The starting design is a 63-residue minibinder whose two helices, joined by a loop, lie against an IS891/IS1136/IS1341 transposase from Cyanophyceae, possibly a single domain of that protein. All structures and effects on binding described here come from computational prediction, not from laboratory testing.

Target: MLKAFKYRIYPTSEQSVLLAKSFSCARWFDNYALNLTSETYKQTGKGLSRNEIIKLLPSLKKEYEWLSEVPSQVLQQAALNLSSAFLNFFEGRAKYPNFKKKQNRQSIRFPQHCKLKNNVLVLPKIGKVYCQVSRPPEGNLKSVTVSVNPSGEYFVSSLYDDGKDLPQKSTSRLRGSAEITVEA

Starting design: SKKKEKERERFLAEASMMIAFLKADIEDYEKEGEDSLMSKEEYEQFKKFLKRLKKRKKEKEKQ

A model of the two together, with the target as the first chain:
Amino acid sequence: MLKAFKYRIYPTSEQSVLLAKSFSCARWFDNYALNLTSETYKQTGKGLSRNEIIKLLPSLKKEYEWLSEVPSQVLQQAALNLSSAFLNFFEGRAKYPNFKKKQNRQSIRFPQHCKLKNNVLVLPKIGKVYCQVSRPPEGNLKSVTVSVNPSGEYFVSSLYDDGKDLPQKSTSRLRGSAEITVEA
Amino acid sequence: SKKKEKERERFLAEASMMIAFLKADIEDYEKEGEDSLMSKEEYEQFKKFLKRLKKRKKEKEKQ
């Protein structure tokens, strides 16, 4: 069963700069991919696949060298997120994808290659970040999402697979696990 | 009414675009398999969604 655990994290000043760059690069590439996909369809009647979008990154990094400063998987996830956004729109779960704007709240997803052990979160390219683990997670770490709130506080939402069957219908505090009462 | 006709035109345009997007990912998987960054489960879901969307588009075109 997949469970999400949210913890407060404390990046260094240098790590905070890299995270801010990662948020900006992900937003830029999301907007680039959305525009390119839409324009390609308008001009040719054809779509762009996830692979076609991701294969643009080497050339884009040559033109926009700052894209190389962030973890590649963060940019690759943007192409996957775009596919999901269109599916969610057509299934009635979301509005048509819009260009992302600067926001006080930002997040990026690391789909793999992360570790969380002994209050240390290891993020690709960012490095080791102190993580306040208030409740030990159970199972295998699948992915993480790093976010920052308007107050400048950083969080990780970590997704774990514990290998157990789905729980019975019961009142649970799963949404309550998003309440970070001890880490402020 | 003009409102209904604009809604129909918008649906047809958006459905056509989504069909093109789905086809691109499906064709990529059929050529490269797991190298396409898509799982077999996602591929099967995309094919089912494509069939359903084509049917909805055809029904809307008849109205």

The binder's first helix supplies most of the interface. Its Met17 rests on target Tyr41 and Tyr96, while its Met18 and, from the second helix, Phe49 cover a hydrophobic patch around target Leu87 and Phe90. Binder Phe21, Ala24, Asp25 and Asp28 follow the target segment from Gly47 to Asn51, and binder Glu42 forms a salt bridge with target Arg50. Each variant alters the working design, the best found up to that point, and is compared with it.

Ala13→Phe + Met17→Asp reduces predicted binding, and no reliable pose emerges. Ala13 only grazes target Tyr41, whereas Met17 packs against Tyr41 and Tyr96. A carboxylate is probably a poor partner for these rings, although the added phenylalanine may also contribute.

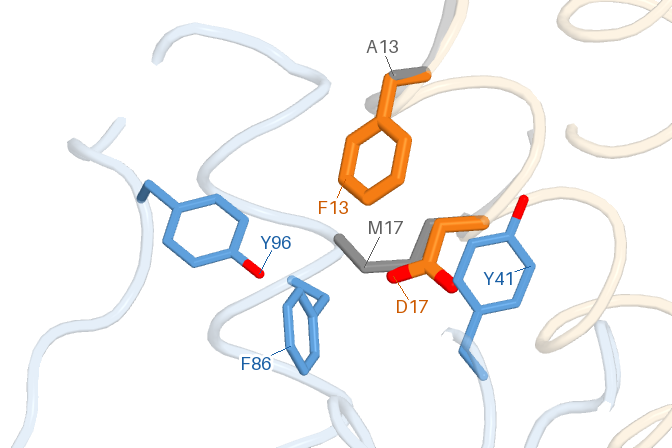
Met17→Asp and Ala13→Phe, overlaid on the earlier pose near target Tyr41, Phe86 and Tyr96, with old side chains gray, new ones orange and target residues blue. The close-ups each come from a single predicted structure, whose polar contacts are dashed; the discussion ignores those that don't recur across predictions.

With Asp25→Asn + Phe49→Leu, predicted binding is essentially unchanged. Asn25 keeps the hydrogen bond to the backbone of target Arg50, and Leu49 still covers target Leu87 and Phe90. Neither the charge nor the ring appears essential, and the starting design stays in place.

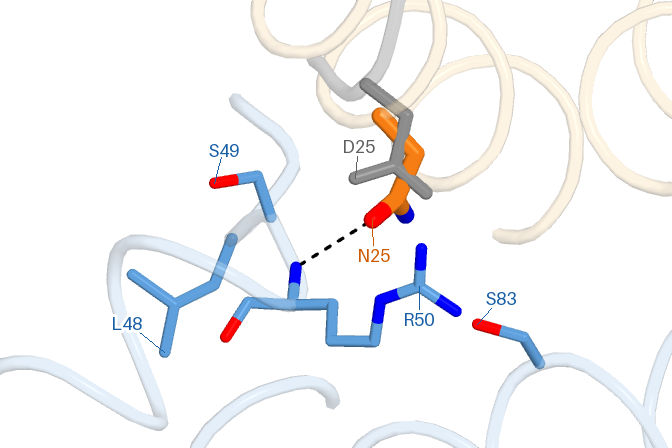
Asp25→Asn beside target Ser49, Arg50 and Ser83.

Predicted affinity decreases with Glu9→Lys + Ala24→Ser, which cannot be placed with confidence. Glu9 has no persistent contact, but Ala24 sits against target Gly47, Leu48 and Ser49. A hydroxyl may fit poorly there, though the charge reversal could also matter.

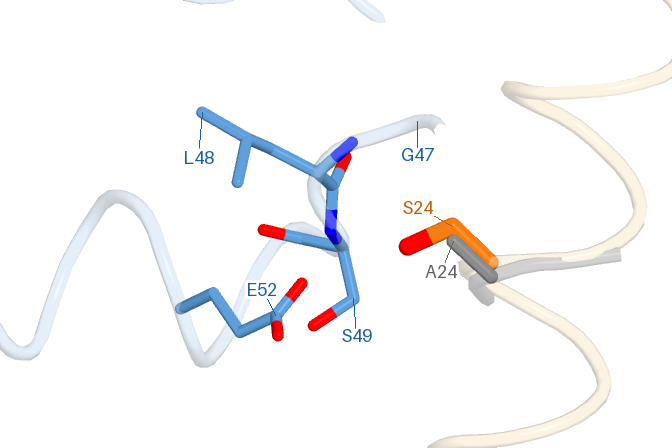
Ala24→Ser, overlaid on the earlier pose near target Gly47, Leu48 and Ser49.

Glu14→Gln + Gln45→Arg improves predicted binding and becomes the working design. Where Glu14 touches only target Phe89, Gln14 also reaches Phe90 and Tyr96. Position 45 makes no lasting contact in either form, so the likelier explanation is that a neutral amide settles among the rings more readily than a carboxylate.

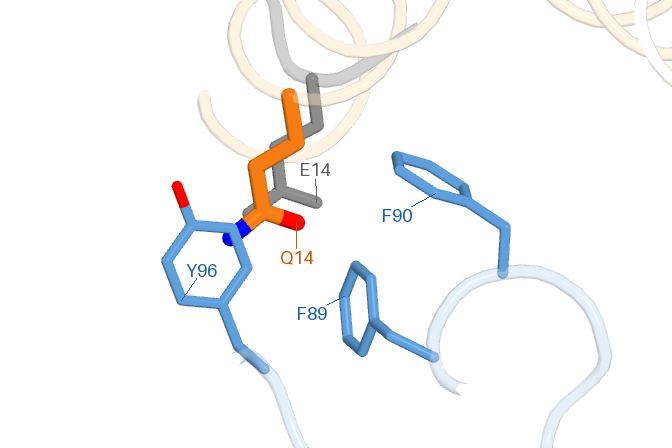
Glu14→Gln with target Phe89, Phe90 and Tyr96.

For Asp28→Leu + Arg56→Tyr, predicted affinity decreases sharply and the pose becomes uncertain. Leucine cannot reproduce the hydrogen bond from Asp28 to target Asn51, and it brings a greasy group to a polar surface. Arg56 merely brushes target Phe90, and the effect of replacing it cannot be separated out.

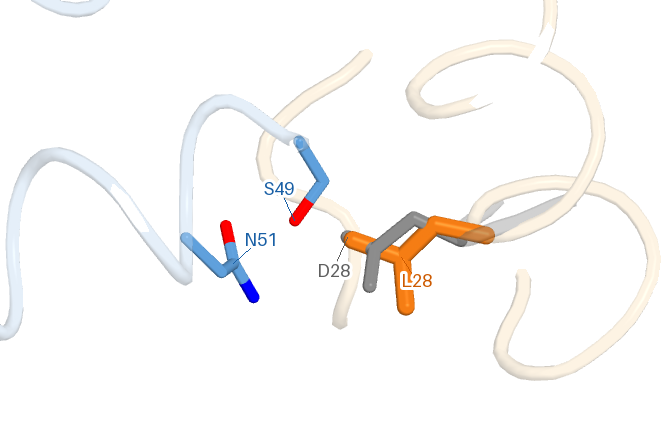
Asp28→Leu near target Ser49 and Asn51.

Asp25→Glu + Glu42→Ile greatly reduces predicted binding, leaving no dependable pose. Asp25 hydrogen-bonds to target Ser83 and the Arg50 backbone, a geometry that a longer acid may miss. Isoleucine also removes the possibility of a salt bridge from position 42 to Arg50.

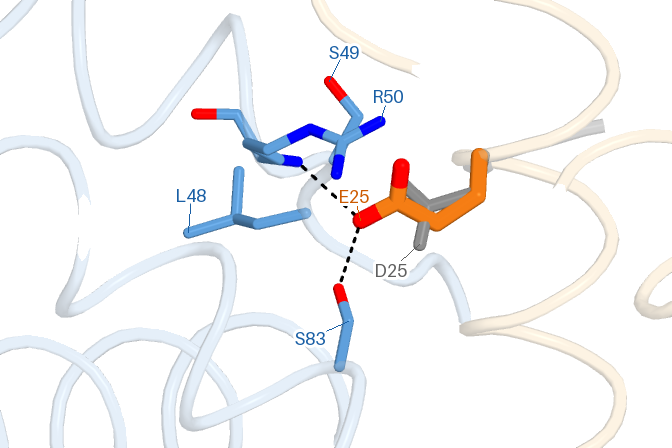
Asp25→Glu near target Ser49, Arg50 and Ser83.

Under Gln14→Ile + Ala20→Met, predicted binding is reduced and the binder's placement is unresolved. Ala20 lies close against target Tyr41 and Lys46, where methionine may lack room. Branched isoleucine may also fail to match the reach of Gln14 across the target's aromatic rings.

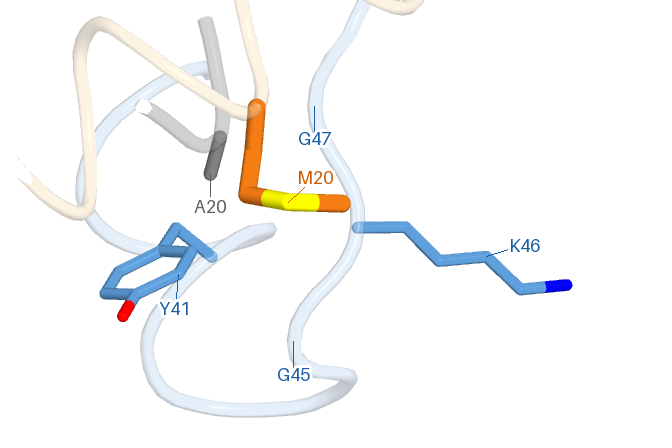
Ala20→Met beside target Tyr41, Lys46 and Gly47.

Met18→Asn + Glu32→Asp lowers predicted affinity, again without a trustworthy pose. Glu32 is peripheral, whereas Met18 packs on target Phe86, Leu87 and Phe90. Burying an amide in this hydrophobic patch is the more plausible cost.

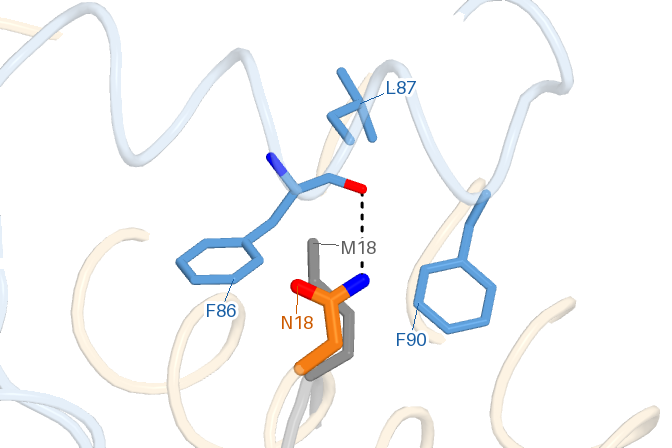
Met18→Asn against target Phe86, Leu87 and Phe90.

Phe21→Ser + Glu42→Asp leaves predicted binding about level, although the pose shifts. Packing by Phe21 on target Thr37, Gly47 and Phe86 gives way to a serine hydrogen bond with target Arg50, and Asp42 loses the salt bridge. New contacts, including binder Arg45 with target Ser84, may compensate. The variant is not retained.

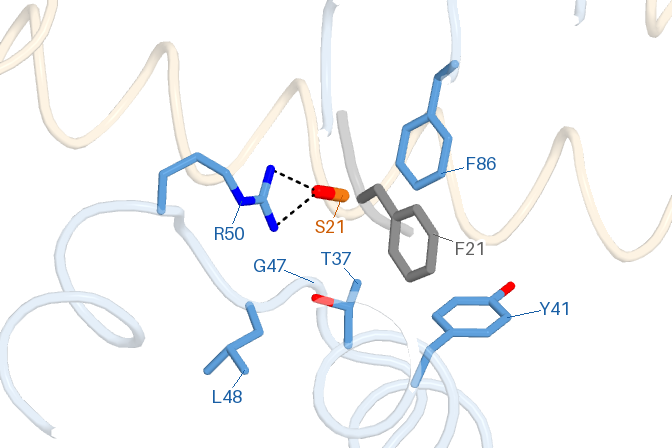
Phe21→Ser among target Thr37, Gly47, Arg50 and Phe86.

Glu32→Asn + Phe49→Leu makes no appreciable difference to predicted affinity and is also set aside. Position 32 loses only a marginal contact. Leu49 gives up target Glu91 but keeps Leu87 and Phe90, again suggesting that leucine can serve here.

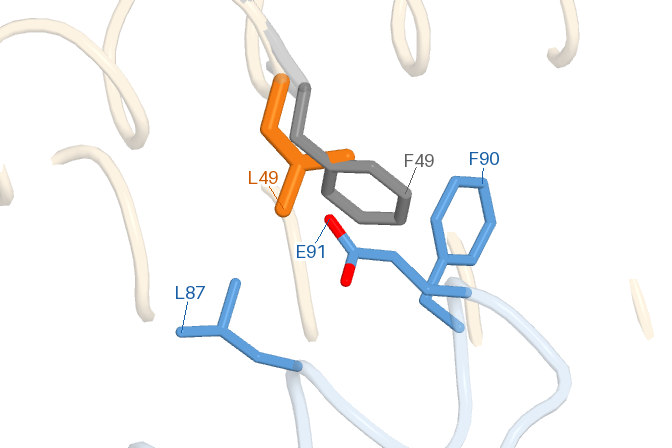
Phe49→Leu with target Leu87, Phe90 and Glu91.

With Phe21→Gln + Asp25→Tyr, predicted affinity increases substantially, and both replacements enter the working design. Gln21 still packs on target Gly47 and Phe86 and adds a hydrogen bond to the Leu48 backbone, which phenylalanine's ring cannot make. Tyr25 exchanges the aspartate's hydrogen bonds for packing across target Ser49, Arg50 and Ser83, while binder Asp28 now bonds to the Arg50 and Asn51 backbone. Either replacement, or their combination, could account for the gain.

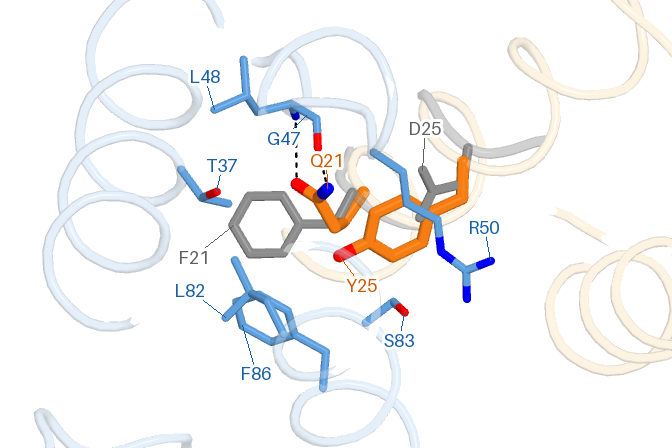
Asp25→Tyr and Phe21→Gln with target Leu48, Arg50, Ser83 and Phe86.

Predicted binding is strongly reduced by Met17→His + Leu53→Ala. His17 hydrogen-bonds to target Tyr96 and the Thr37 backbone but loses methionine's packing on Phe86. Ala53 still touches target Phe90, with less surface to offer. The new polar bonds apparently do not repay the lost hydrophobic cover.

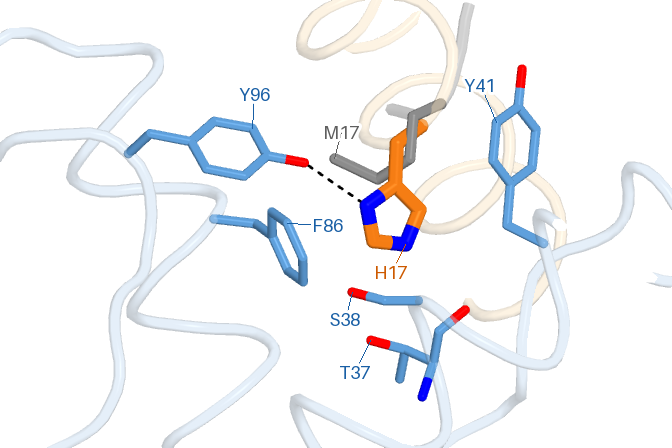
Met17→His among target Thr37, Tyr41, Phe86 and Tyr96.

Met18→Ala + Leu22→Phe increases predicted affinity and is carried forward. Ala18 keeps contact with target Phe90 but releases Phe86. Phe22, one helical turn along, packs on Phe86 and Leu87, where Leu22 had no stable contact. The smaller side chain plausibly makes room for the larger.

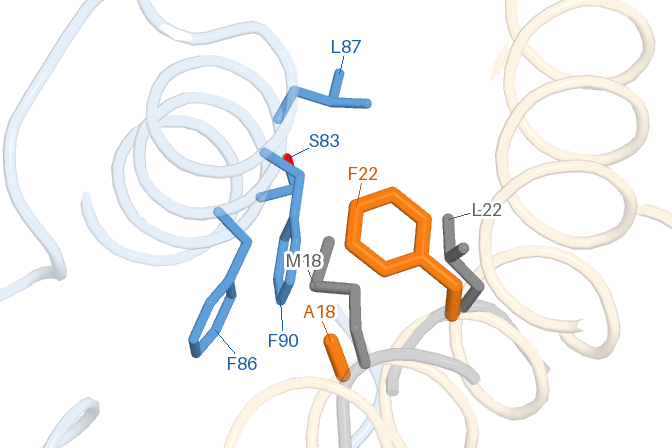
Met18→Ala and Leu22→Phe over target Phe86, Leu87 and Phe90.

After Met38→Trp + Phe49→Val, predicted binding is much reduced. Trp38 reaches target Arg50, Leu80 and Ser83, well beyond methionine's light contact, but the short Val49 loses target Leu87. Binder Phe11, Ala15 and Ala18 all leave target Phe90, suggesting that packing on the hydrophobic patch is disturbed.

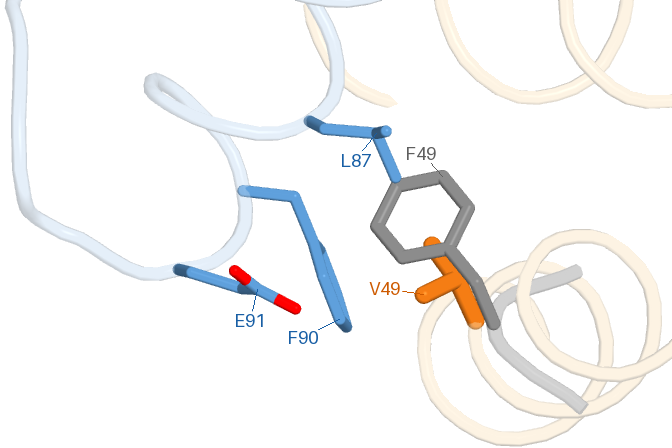
Phe49→Val near target Leu87, Phe90 and Glu91.

Gln14→Asn + Ser16→Phe produces a large decrease in predicted affinity. The shorter Asn14 retains target Tyr96 but no longer reaches Phe89. Phe16, like the serine, scarcely meets target Tyr41, so its ring probably remains exposed. These modest contact changes do not fully explain the size of the loss.

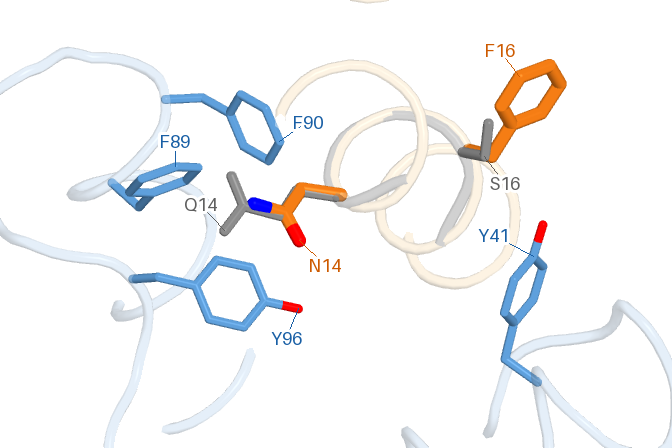
Gln14→Asn and Ser16→Phe with target Tyr41, Phe89 and Tyr96.

For Ser16→Asn + Phe49→Met, predicted binding is reduced. Position 16 remains marginal, and Met49 keeps target Leu87 and Phe90 while adding Glu91. However, binder Phe11 and Ala15 lose Phe90, perhaps because flexible methionine supports the neighboring packing less well.

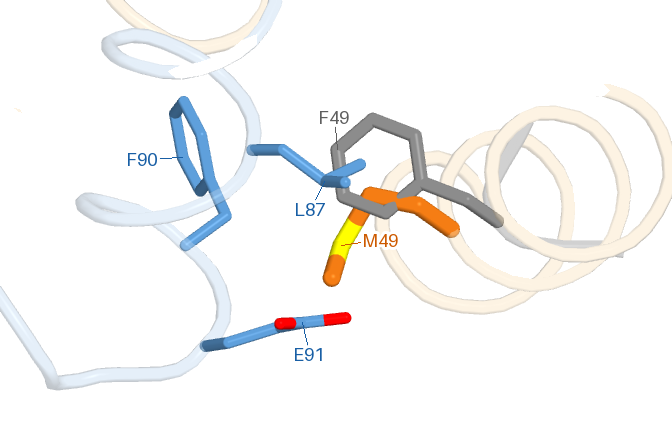
Phe49→Met against target Leu87, Phe90 and Glu91.

Predicted affinity decreases steeply with Gln21→Asn + Phe22→Leu. Asn21 preserves the hydrogen bond to the target Leu48 backbone but loses glutamine's packing on Thr37, Gly47, Leu48 and Phe86. Leu22 disengages from target Phe86 and Leu87. The hydrogen bond alone appears insufficient without the surrounding packing.

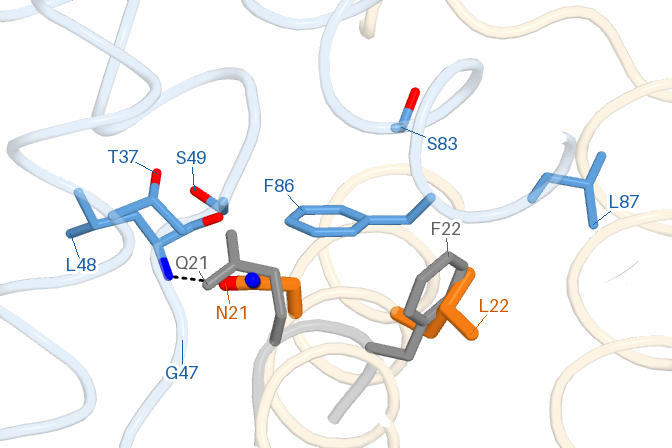
Gln21→Asn and Phe22→Leu with target Thr37, Leu48, Phe86 and Leu87.

Met17→Ile + Asp28→Ser gives improved predicted binding and is adopted. Ile17 drops target Ser38 but keeps Tyr41 and Phe86, and binder Ser16 and Ala18 gain packing on Tyr41 and Phe86, respectively. Ser28 gives up the aspartate's hydrogen bonds and only skims target Ser49. Closer seating of the helix may outweigh those bonds, though the contacts do not settle the cause.

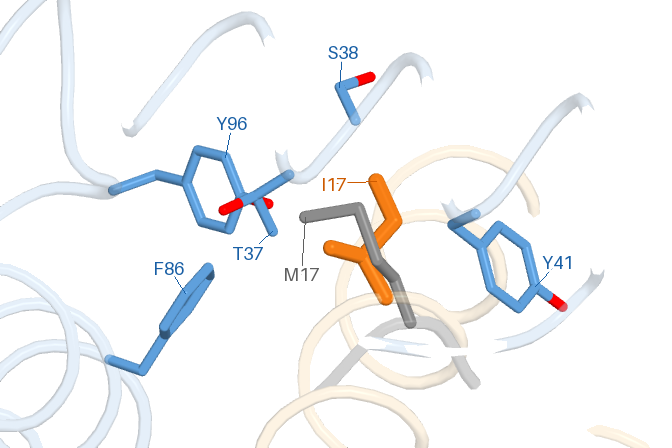
Met17→Ile among target Ser38, Tyr41 and Phe86.

This variant is the best overall, with a confidently modelled interface and predicted binding far better than at the start. It carries Glu14→Gln + Met17→Ile + Met18→Ala + Phe21→Gln + Leu22→Phe + Asp25→Tyr + Asp28→Ser + Gln45→Arg.

Final design: SKKKEKERERFLAQASIAIAQFKAYIESYEKEGEDSLMSKEEYERFKKFLKRLKKRKKEKEKQ

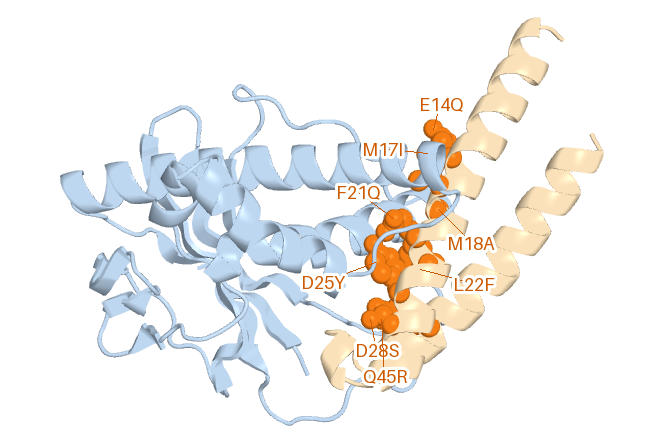
The final complex, with the target pale blue, the binder pale orange and side chains that differ from the start shown as orange spheres.

Because replacements came in pairs, individual preferences remain inferences. The predictions favor hydrophobic cover over target Tyr41, Phe86, Leu87 and Phe90, supplied by binder Ile17, the small Ala18 beside the aromatic Phe22, Leu53, and phenylalanine or leucine at 49. They favor glutamine at binder positions 14 and 21, the first long enough to reach target Phe89 and the second able to pack while bonding to the Leu48 backbone. Along target Lys46 to Asn51, they favor alanine at binder positions 20 and 24, tyrosine at 25 and a small polar residue at 28. Binder Glu42 keeps its salt bridge with target Arg50, although one variant loses it without a net predicted cost. The models argue against polar side chains at binder positions 17 and 18, shortened amides at 14 and 21, extra bulk at 20, leucine at 28, and valine or methionine at 49.